# Exploring a minibinder against a Nitrospinota PpiC domain

Our starting design is an 81-residue helical minibinder with a glutamate-rich N-terminus. It has no confidently predicted position on its target, a PpiC domain-containing protein from Nitrospinota.

Target sequence: MASSRKVQIRHIVVAKEDVANLLKETIEAVSGEVPRVKMLMRLAEKYSLCKSKDEGGNLGWLDLNWEDFSPGSFSSPSQEYFTFDNHEFEAHLRAEGKRQALNKGVVYGPVETPQGRHIFMIAQENITHRL

Starting binder: EEEEEEEEEEEEEEDEEEEEEFEEALKEAAKQLRLLIAAIEKMRGKLSPDTIKIVEDFLEEVMIIFAILRLEMMLRKRRRN

The predicted pose of the binder on its target:
Amino acid sequence: MASSRKVQIRHIVVAKEDVANLLKETIEAVSGEVPRVKMLMRLAEKYSLCKSKDEGGNLGWLDLNWEDFSPGSFSSPSQEYFTFDNHEFEAHLRAEGKRQALNKGVVYGPVETPQGRHIFMIAQENITHRL
Amino acid sequence: EEEEEEEEEEEEEEDEEEEEEFEEALKEAAKQLRLLIAAIEKMRGKLSPDTIKIVEDFLEEVMIIFAILRLEMMLRKRRRN
Repeated sequence: MASSRKVQIRHIVVAKEDVANLLKETIEAVSGEVPRVKMLMRLAEKYSLCKSKDEGGNLGWLDLNWEDFSPGSFSSPSQEYFTFDNHEFEAHLRAEGKRQALNKGVVYGPVETPQGRHIFMIAQENITHRL
Repeated sequence: EEEEEEEEEEEEEEDEEEEEEFEEALKEAAKQLRLLIAAIEKMRGKLSPDTIKIVEDFLEEVMIIFAILRLEMMLRKRRRN
């Protein structure tokens, strides 16, 4: 039985790594998966350099178990879910997903890209079992 | 010039002391709120679920506000340095 895991990613981008670390620690100090996401959304609205700050850091959905990057497969299902051009950040997420599980309730980062330092969480997930 | 420099240093020391006292007060308040939330959890089943939900949502919001205030103090310290 094959499965597909789609995750909604929320993030905060800041210029300095020490600021990113403080934001991460602030979110981690809050207990619980849902409260941490709420904290991240509020901090994104206040501090994030990304346009996604207006939606609480929402970058849309990504299929972490989608190993096939062929133009047909990738362009069909993934285009609807990943709505912001963060190619370097997306590549990081896909590489991490292949290397180790990414879990809800965990704050990840900082991740360095040309846009800055990213702190992120999985806000929601959908797991689909194919028959 | 040297006199201005000494006044700025004294103001920074007073600000740092006030900020540290504020942060400690927030930390202690957050500790007490966490204890209250835990106590409310132990009362789950003896109190109305709707009442518990309202109170828990409110207390969690207060905890988030305290965390944001503490973060702003920490960011202010980094800007001074």

Every structure and outcome here comes from computation, with nothing measured at the bench. Each candidate makes replacements in the best binder so far, called the reference, and is compared with it.

## 1. p.Leu26Ile

Leu26, in the binder's first helix, has no reliable contacts to begin with. The replacement has a neutral influence on predicted binding and is not kept. Ile26 finds no lasting partner, so rearranging this hydrophobic side chain seems to offer little.

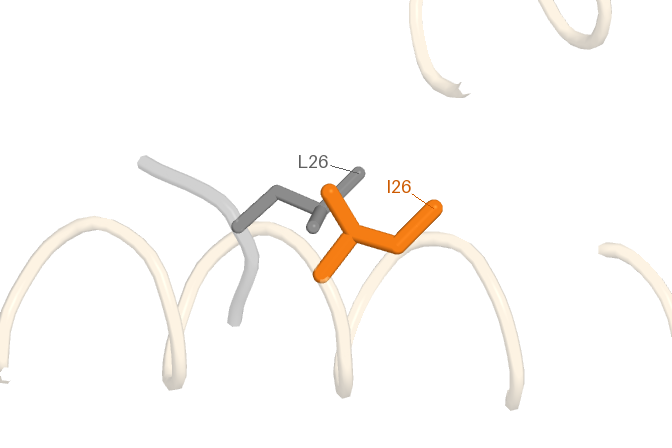
Close-up of p.Leu26Ile, with the old side chain gray and the new one orange; target residues, blue elsewhere, are too distant to appear. Dashes in these pictures mark polar contacts in a single prediction; the text goes by what most predictions agree on, which may be fewer bonds.

## 2. p.Leu75Tyr

Leu75 lies late in the second helix, also without a defined partner. In the p.Leu75Tyr variant, predicted recognition of the target is poorer than in the reference. The binder's placement remains uncertain, so contacts cannot explain the drop.

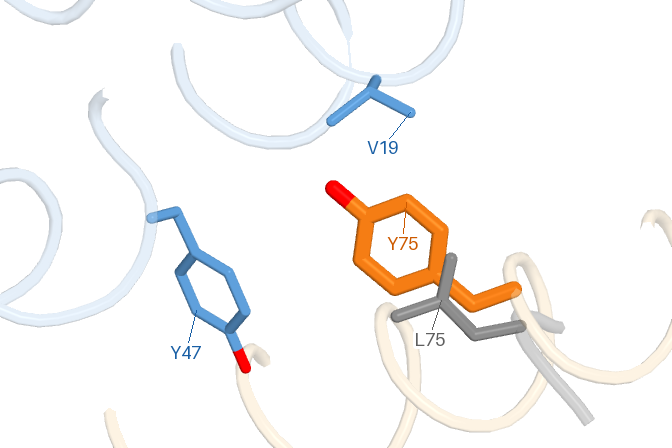
p.Leu75Tyr near target Val19 and Tyr47, with the old binder laid onto the new pose.

## 3. p.Glu61Met

This replacement removes a negative charge from the second helix, where Glu61 has no established contact. Once it is introduced, the modelled interaction persists essentially unaltered. The binder still does not settle, and the starting design remains the reference.

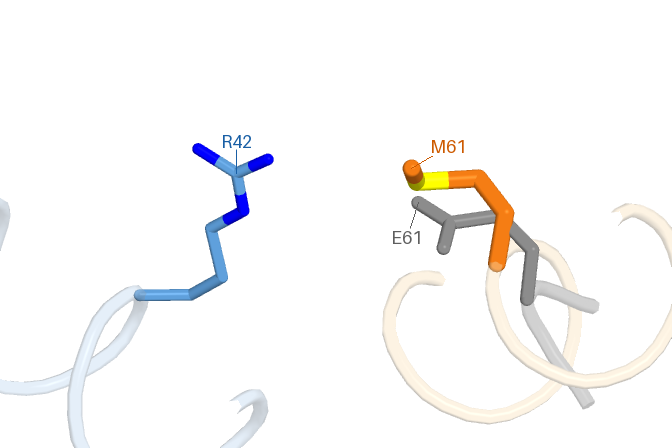
p.Glu61Met near target Arg42.

## 4. p.Glu11Pro/p.Leu71Val

Glu11 is in the acidic opening stretch and Leu71 in the second helix, neither with known partners. If you make both replacements, predicted binding goes up, and this becomes the reference.

Pro11 makes no consistent contact, while Val71 nestles against target Leu22, Leu23, Thr26 and Tyr47. A compact hydrophobic side chain plausibly suits this largely nonpolar patch, though the proline may contribute indirectly.

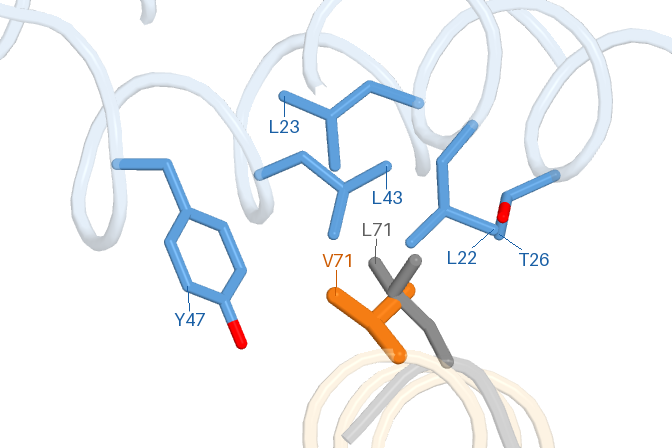
p.Leu71Val with target Leu22, Leu23, Thr26, Leu43 and Tyr47.

## 5. p.Ile64Phe

Ile64, in the second helix, rests against target Met39 and Arg42. With p.Ile64Phe applied, predicted binding is greatly enhanced, and the replacement is carried forward.

Phe64 keeps both partners and reaches Leu43, probably because its broad ring covers more hydrophobic surface. The binder also shifts. Its Arg34 and Glu60 meet target Ala29 and Val30, respectively, and its Glu41 hydrogen-bonds to Ser31. In exchange, binder Ala67, Val71 and Leu75 let go of Met39, Thr26 and Val19, respectively.

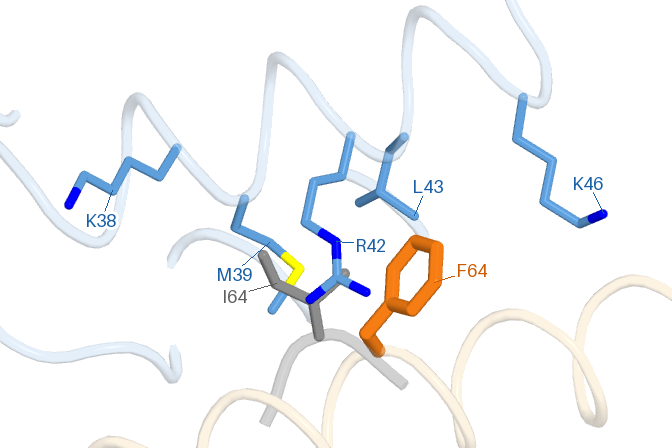
p.Ile64Phe with target Lys38, Met39, Arg42, Leu43 and Lys46.

## 6. p.Arg70Trp/p.Val71Ala

Binder Arg70 lies against target Leu22 and forms a salt bridge with Glu25, while its neighbor Val71 touches Tyr47. Together, these replacements strongly disfavor binding in the model.

The binder no longer docks with any confidence. Tryptophan cannot make the salt bridge and alanine offers less hydrophobic surface, so either or both could be responsible.

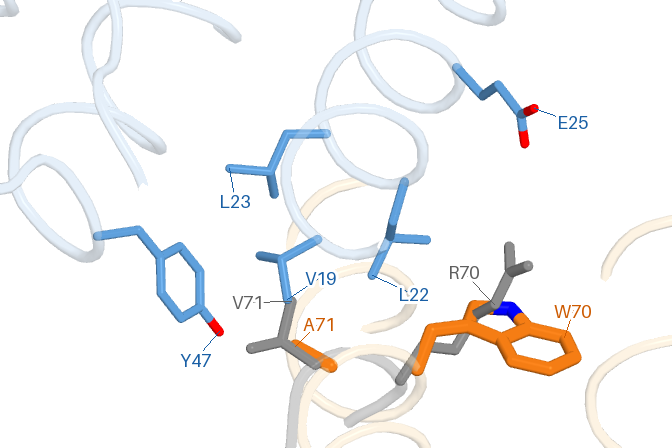
p.Arg70Trp/p.Val71Ala with target Val19, Leu22, Leu23, Glu25 and Tyr47.

## 7. p.Arg70Met/p.Met74His

Here Arg70, the partner of target Leu22 and Glu25, changes along with Met74, which sits one turn away against Asp18, Val19 and Leu22. In this variant, computed recognition is poorer than in the reference.

Met70 retains Leu22 but has no charge to pair with Glu25. His74 keeps Asp18 and Val19 but loses Leu22. Both losses may matter.

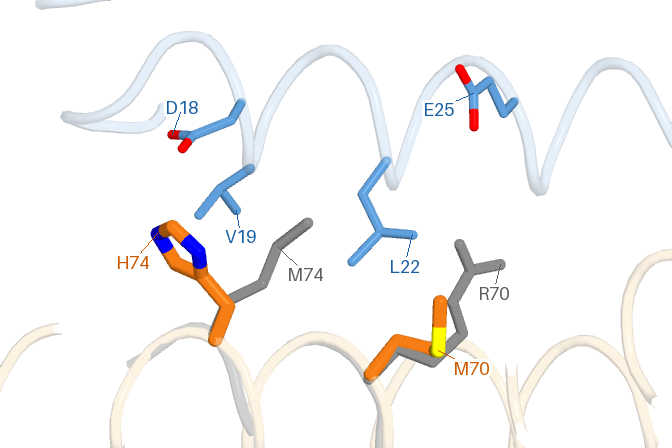
p.Arg70Met/p.Met74His with target Asp18, Val19, Leu22 and Glu25.

## 8. p.Ile68Tyr/p.Val71Ile

Binder Ile68 leans on target Lys46, and Val71 on Tyr47. Once both replacements are introduced, the predicted interaction weakens sharply.

Tyr68 touches Lys46 and Tyr47, and Ile71 reaches Leu22, Leu23, Thr26, Leu43 and Tyr47. Yet the binder moves. Its Ala67 and Arg78 pick up Met39 and Asp18, but the contacts with target Ala29, Val30 and Ser31 disappear. The added bulk may lever the binder out of position, so richer local packing need not help overall.

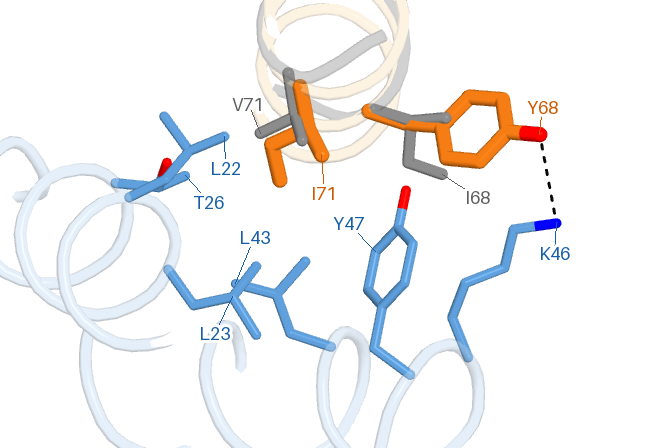
p.Ile68Tyr/p.Val71Ile with target Leu22, Leu23, Thr26, Leu43, Lys46 and Tyr47, the old binder laid onto the new pose.

## 9. p.Phe64His/p.Arg70Ile

Phe64 covers target Met39, Arg42 and Leu43, while Arg70 holds Leu22 and Glu25. If you replace both, predicted binding goes down steeply.

The smaller, more polar His64 trades Leu43 for Lys38, and Ile70 has no stable partner. As the binder shifts, its Glu60 leaves Val30 for a salt bridge with Lys38, and its Glu41 and Met63 lose Ser31 and Thr26. Two likely anchors change together, so their costs cannot be separated.

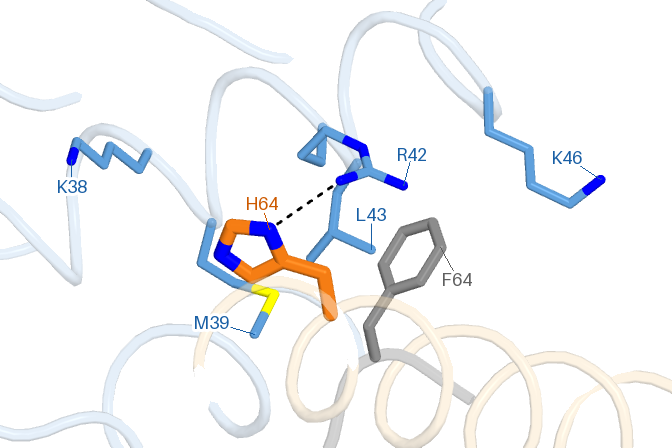
p.Phe64His with target Lys38, Met39, Arg42, Leu43 and Lys46.

## 10. p.Met63Ser/p.Ile68Met

Binder Met63 contacts target Thr26 and Ala29, and Ile68 contacts Lys46. With these replacements applied, binding is predicted to be roughly maintained, and the reference stands.

Ser63 only grazes Thr26 and Met39, while Met68 preserves the Lys46 contact. Both positions appear to have some latitude, unless opposing effects cancel.

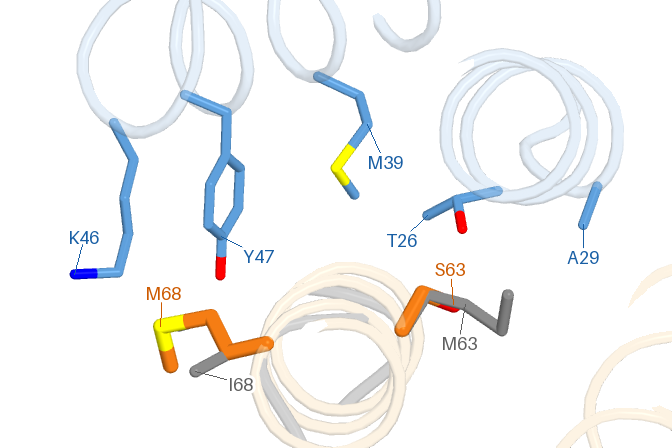
p.Met63Ser/p.Ile68Met with target Thr26, Ala29, Met39, Lys46 and Tyr47.

## 11. p.Arg70Lys

This replacement preserves the positive charge of Arg70, which contacts target Leu22 and Glu25. It disfavors predicted binding.

Lys70 still lies on Leu22, but the salt bridge is gone. Binder Arg34 and Glu41 also lose Ala29 and Ser31, Met63 slides from Thr26 to Val30, and Val71 gains Leu22. Charge alone seems insufficient: arginine's longer reach and broad guanidinium group may be what engage Glu25.

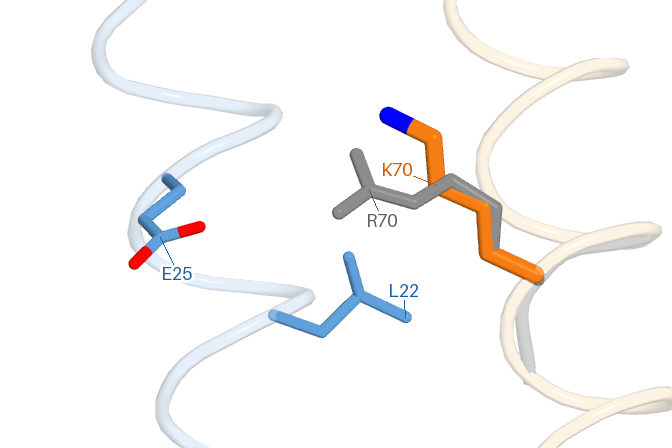
p.Arg70Lys with target Leu22 and Glu25.

## 12. p.Arg78His

Arg78, near the binder's C-terminus, has no persistent contact with the target. In the p.Arg78His variant, predicted recognition is improved, giving a new reference.

His78 rests against target Lys16 and hydrogen-bonds to Asp18. A short, mostly uncharged ring may suit this mixed-charge spot, offering a hydrogen bond without repelling the lysine.

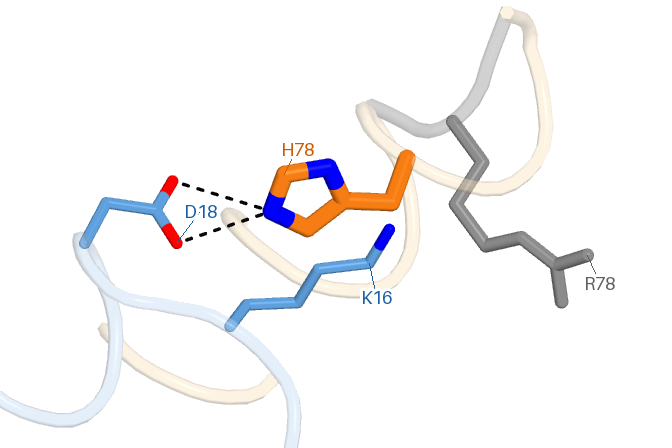
p.Arg78His with target Lys16 and Asp18.

## 13. p.Arg70Glu/p.Met74Tyr

This candidate reverses the charge of Arg70, beside target Leu22 and Glu25, and puts a ring in place of Met74, which touches Asp18, Val19 and Leu22. Once these are introduced, the computed interaction weakens.

Glu70 keeps Leu22 but may repel Glu25. Tyr74 abandons Leu22, contacts Lys16, Asp18 and Val19, and hydrogen-bonds to Asp18. Binder His78 loses both its partners, suggesting that the tyrosine merely takes over its role.

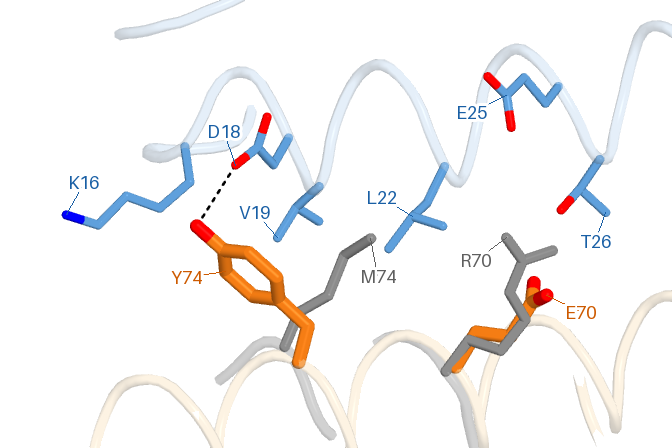
p.Arg70Glu/p.Met74Tyr with target Lys16, Asp18, Val19, Leu22, Glu25 and Thr26.

## 14. p.Arg70Met

Methionine now replaces Arg70, the partner of target Leu22 and Glu25, with no accompanying change. If you make this replacement, predicted binding goes down.

Met70 preserves the Leu22 contact, leaving the missing salt bridge as the likeliest cause. This replacement could also account for the decline in candidate 7.

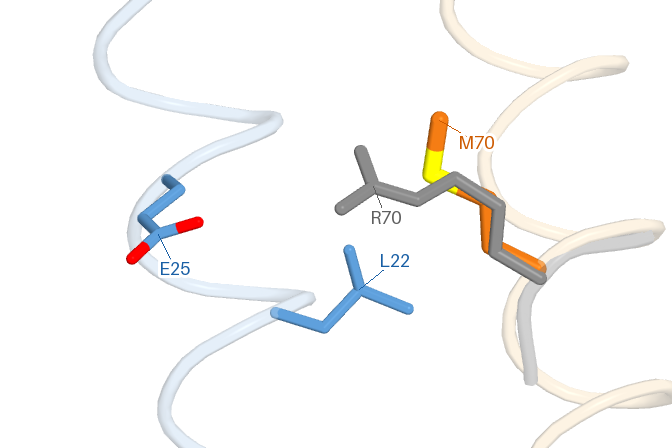
p.Arg70Met with target Leu22 and Glu25.

## 15. p.Glu41Lys/p.Met74Lys

Glu41, in the first helix, now only brushes target Ser31, while Met74 spans Asp18, Val19 and Leu22. With both lysines in place, modelled binding is about maintained, and the reference is unchanged.

Lys41 remains just as marginal, and Lys74 keeps all three contacts. Its long hydrocarbon stem can apparently stand in for methionine.

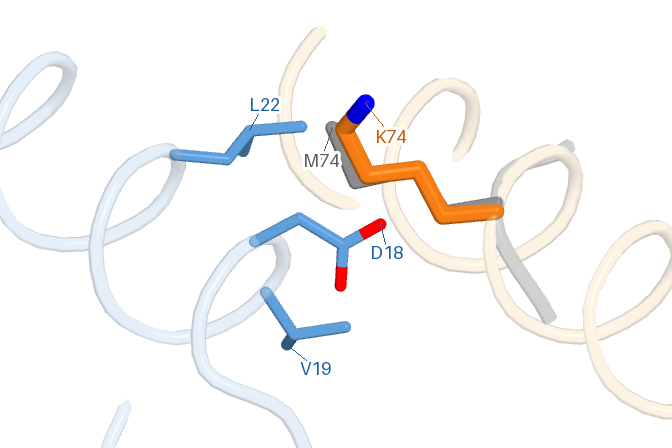
p.Met74Lys with target Asp18, Val19 and Leu22.

## 16. p.Met63Val/p.Met74Phe

Binder Met63 touches target Thr26 and Ala29, and Met74 touches Asp18, Val19 and Leu22. This pair of replacements disfavors predicted binding.

Val63 contacts Thr26, Val30 and Met39, and binder Val71 gains Leu22. Like tyrosine before it, Phe74 exchanges Leu22 for Lys16, while His78 loses Lys16 and Asp18. The repetition suggests that large rings crowd out the histidine, although Val63 may share the cost.

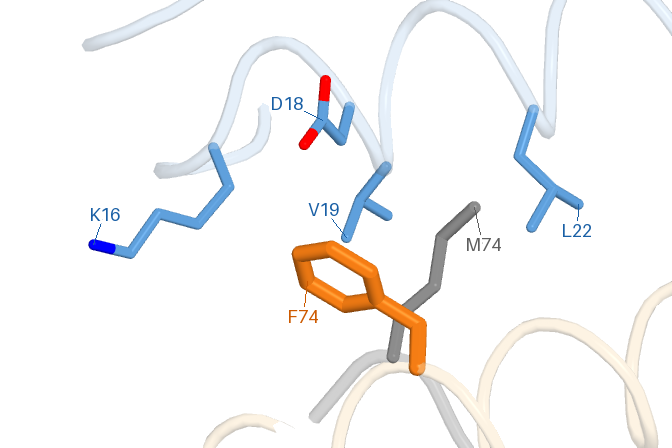
p.Met74Phe with target Lys16, Asp18, Val19 and Leu22.

## 17. p.Glu18Ile/p.Met74Ile

The binder's Glu18, in the first helix, has no regular partner, and its Met74 lies on target Asp18, Val19 and Leu22. In this variant, recognition is predicted to improve, and both replacements enter the reference.

Ile18 makes no lasting contact, and Ile74 has the same partners as methionine, so the contacts do not explain the gain. A less flexible side chain at 74 might fit more snugly, or Ile18 might act through the binder's fold.

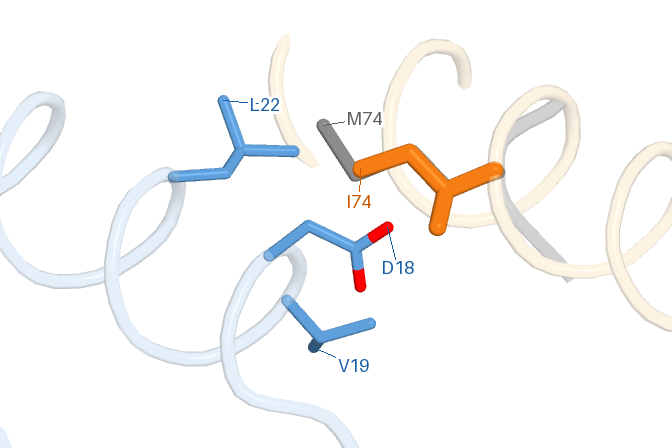
p.Met74Ile with target Asp18, Val19 and Leu22.

## 18. p.Arg70Lys

Lysine is tested in the updated reference, where Arg70 still contacts target Leu22 and Glu25. Once it is introduced, the predicted interaction weakens.

Again Lys70 keeps only Leu22, and binder Met63 moves from Thr26 to Val30. Binder Arg34 also loses its own salt bridge with Glu25, hinting that Arg70 helps hold this whole region in place.

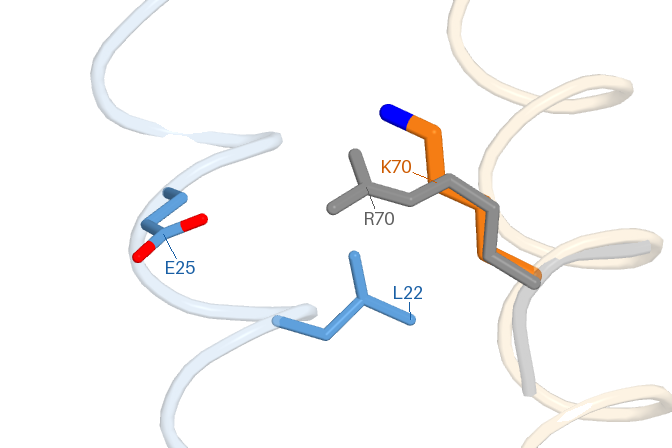
p.Arg70Lys beside target Leu22 and Glu25.

## What this target wants from a binder

The best design is candidate 17, carrying p.Glu11Pro/p.Glu18Ile/p.Ile64Phe/p.Leu71Val/p.Met74Ile/p.Arg78His. It has a confidently modelled interface and is predicted to bind far better than the start.

Final binder: EEEEEEEEEEPEEEDEEIEEEFEEALKEAAKQLRLLIAAIEKMRGKLSPDTIKIVEDFLEEVMFIFAILRVEMILRKHRRN

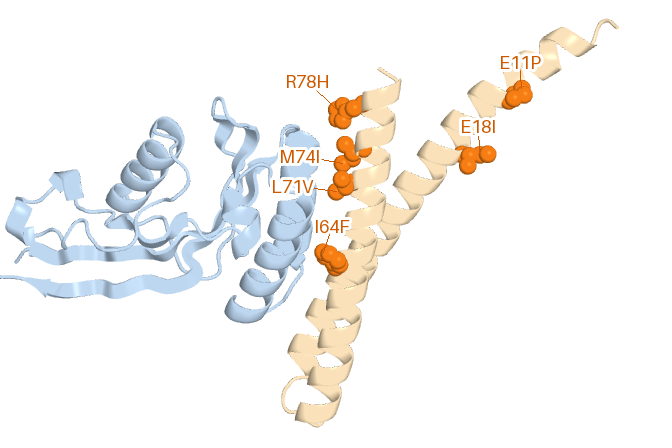
The final complex, with the target pale blue, the binder pale orange and side chains that differ from the start as orange spheres.

The predictions favor laying the binder's second helix across a hydrophobic patch on the target's helices. They favor phenylalanine at 64 for target Met39, Arg42 and Leu43, compact valine at 71 for Val19 and Tyr47, and a ring-free side chain such as isoleucine at 74 for Asp18, Val19 and Leu22. Binder Glu60, Met63, Ala67 and Ile68 add packing, with some apparent freedom at 63 and 68.

Around that core, the models favor specific polar partners: arginine at 70 for target Glu25, and histidine at 78 for Lys16 and Asp18. Binder Arg34 also pairs with Glu25, and Glu61 with Arg42, though their value in this pose is untested.

Above all, the predictions argue against replacing Arg70, even with lysine. More tentatively, since these changes come only in pairs, they discourage rings at 74, histidine at 64, alanine at 71, and extra bulk at 68 and 71 together.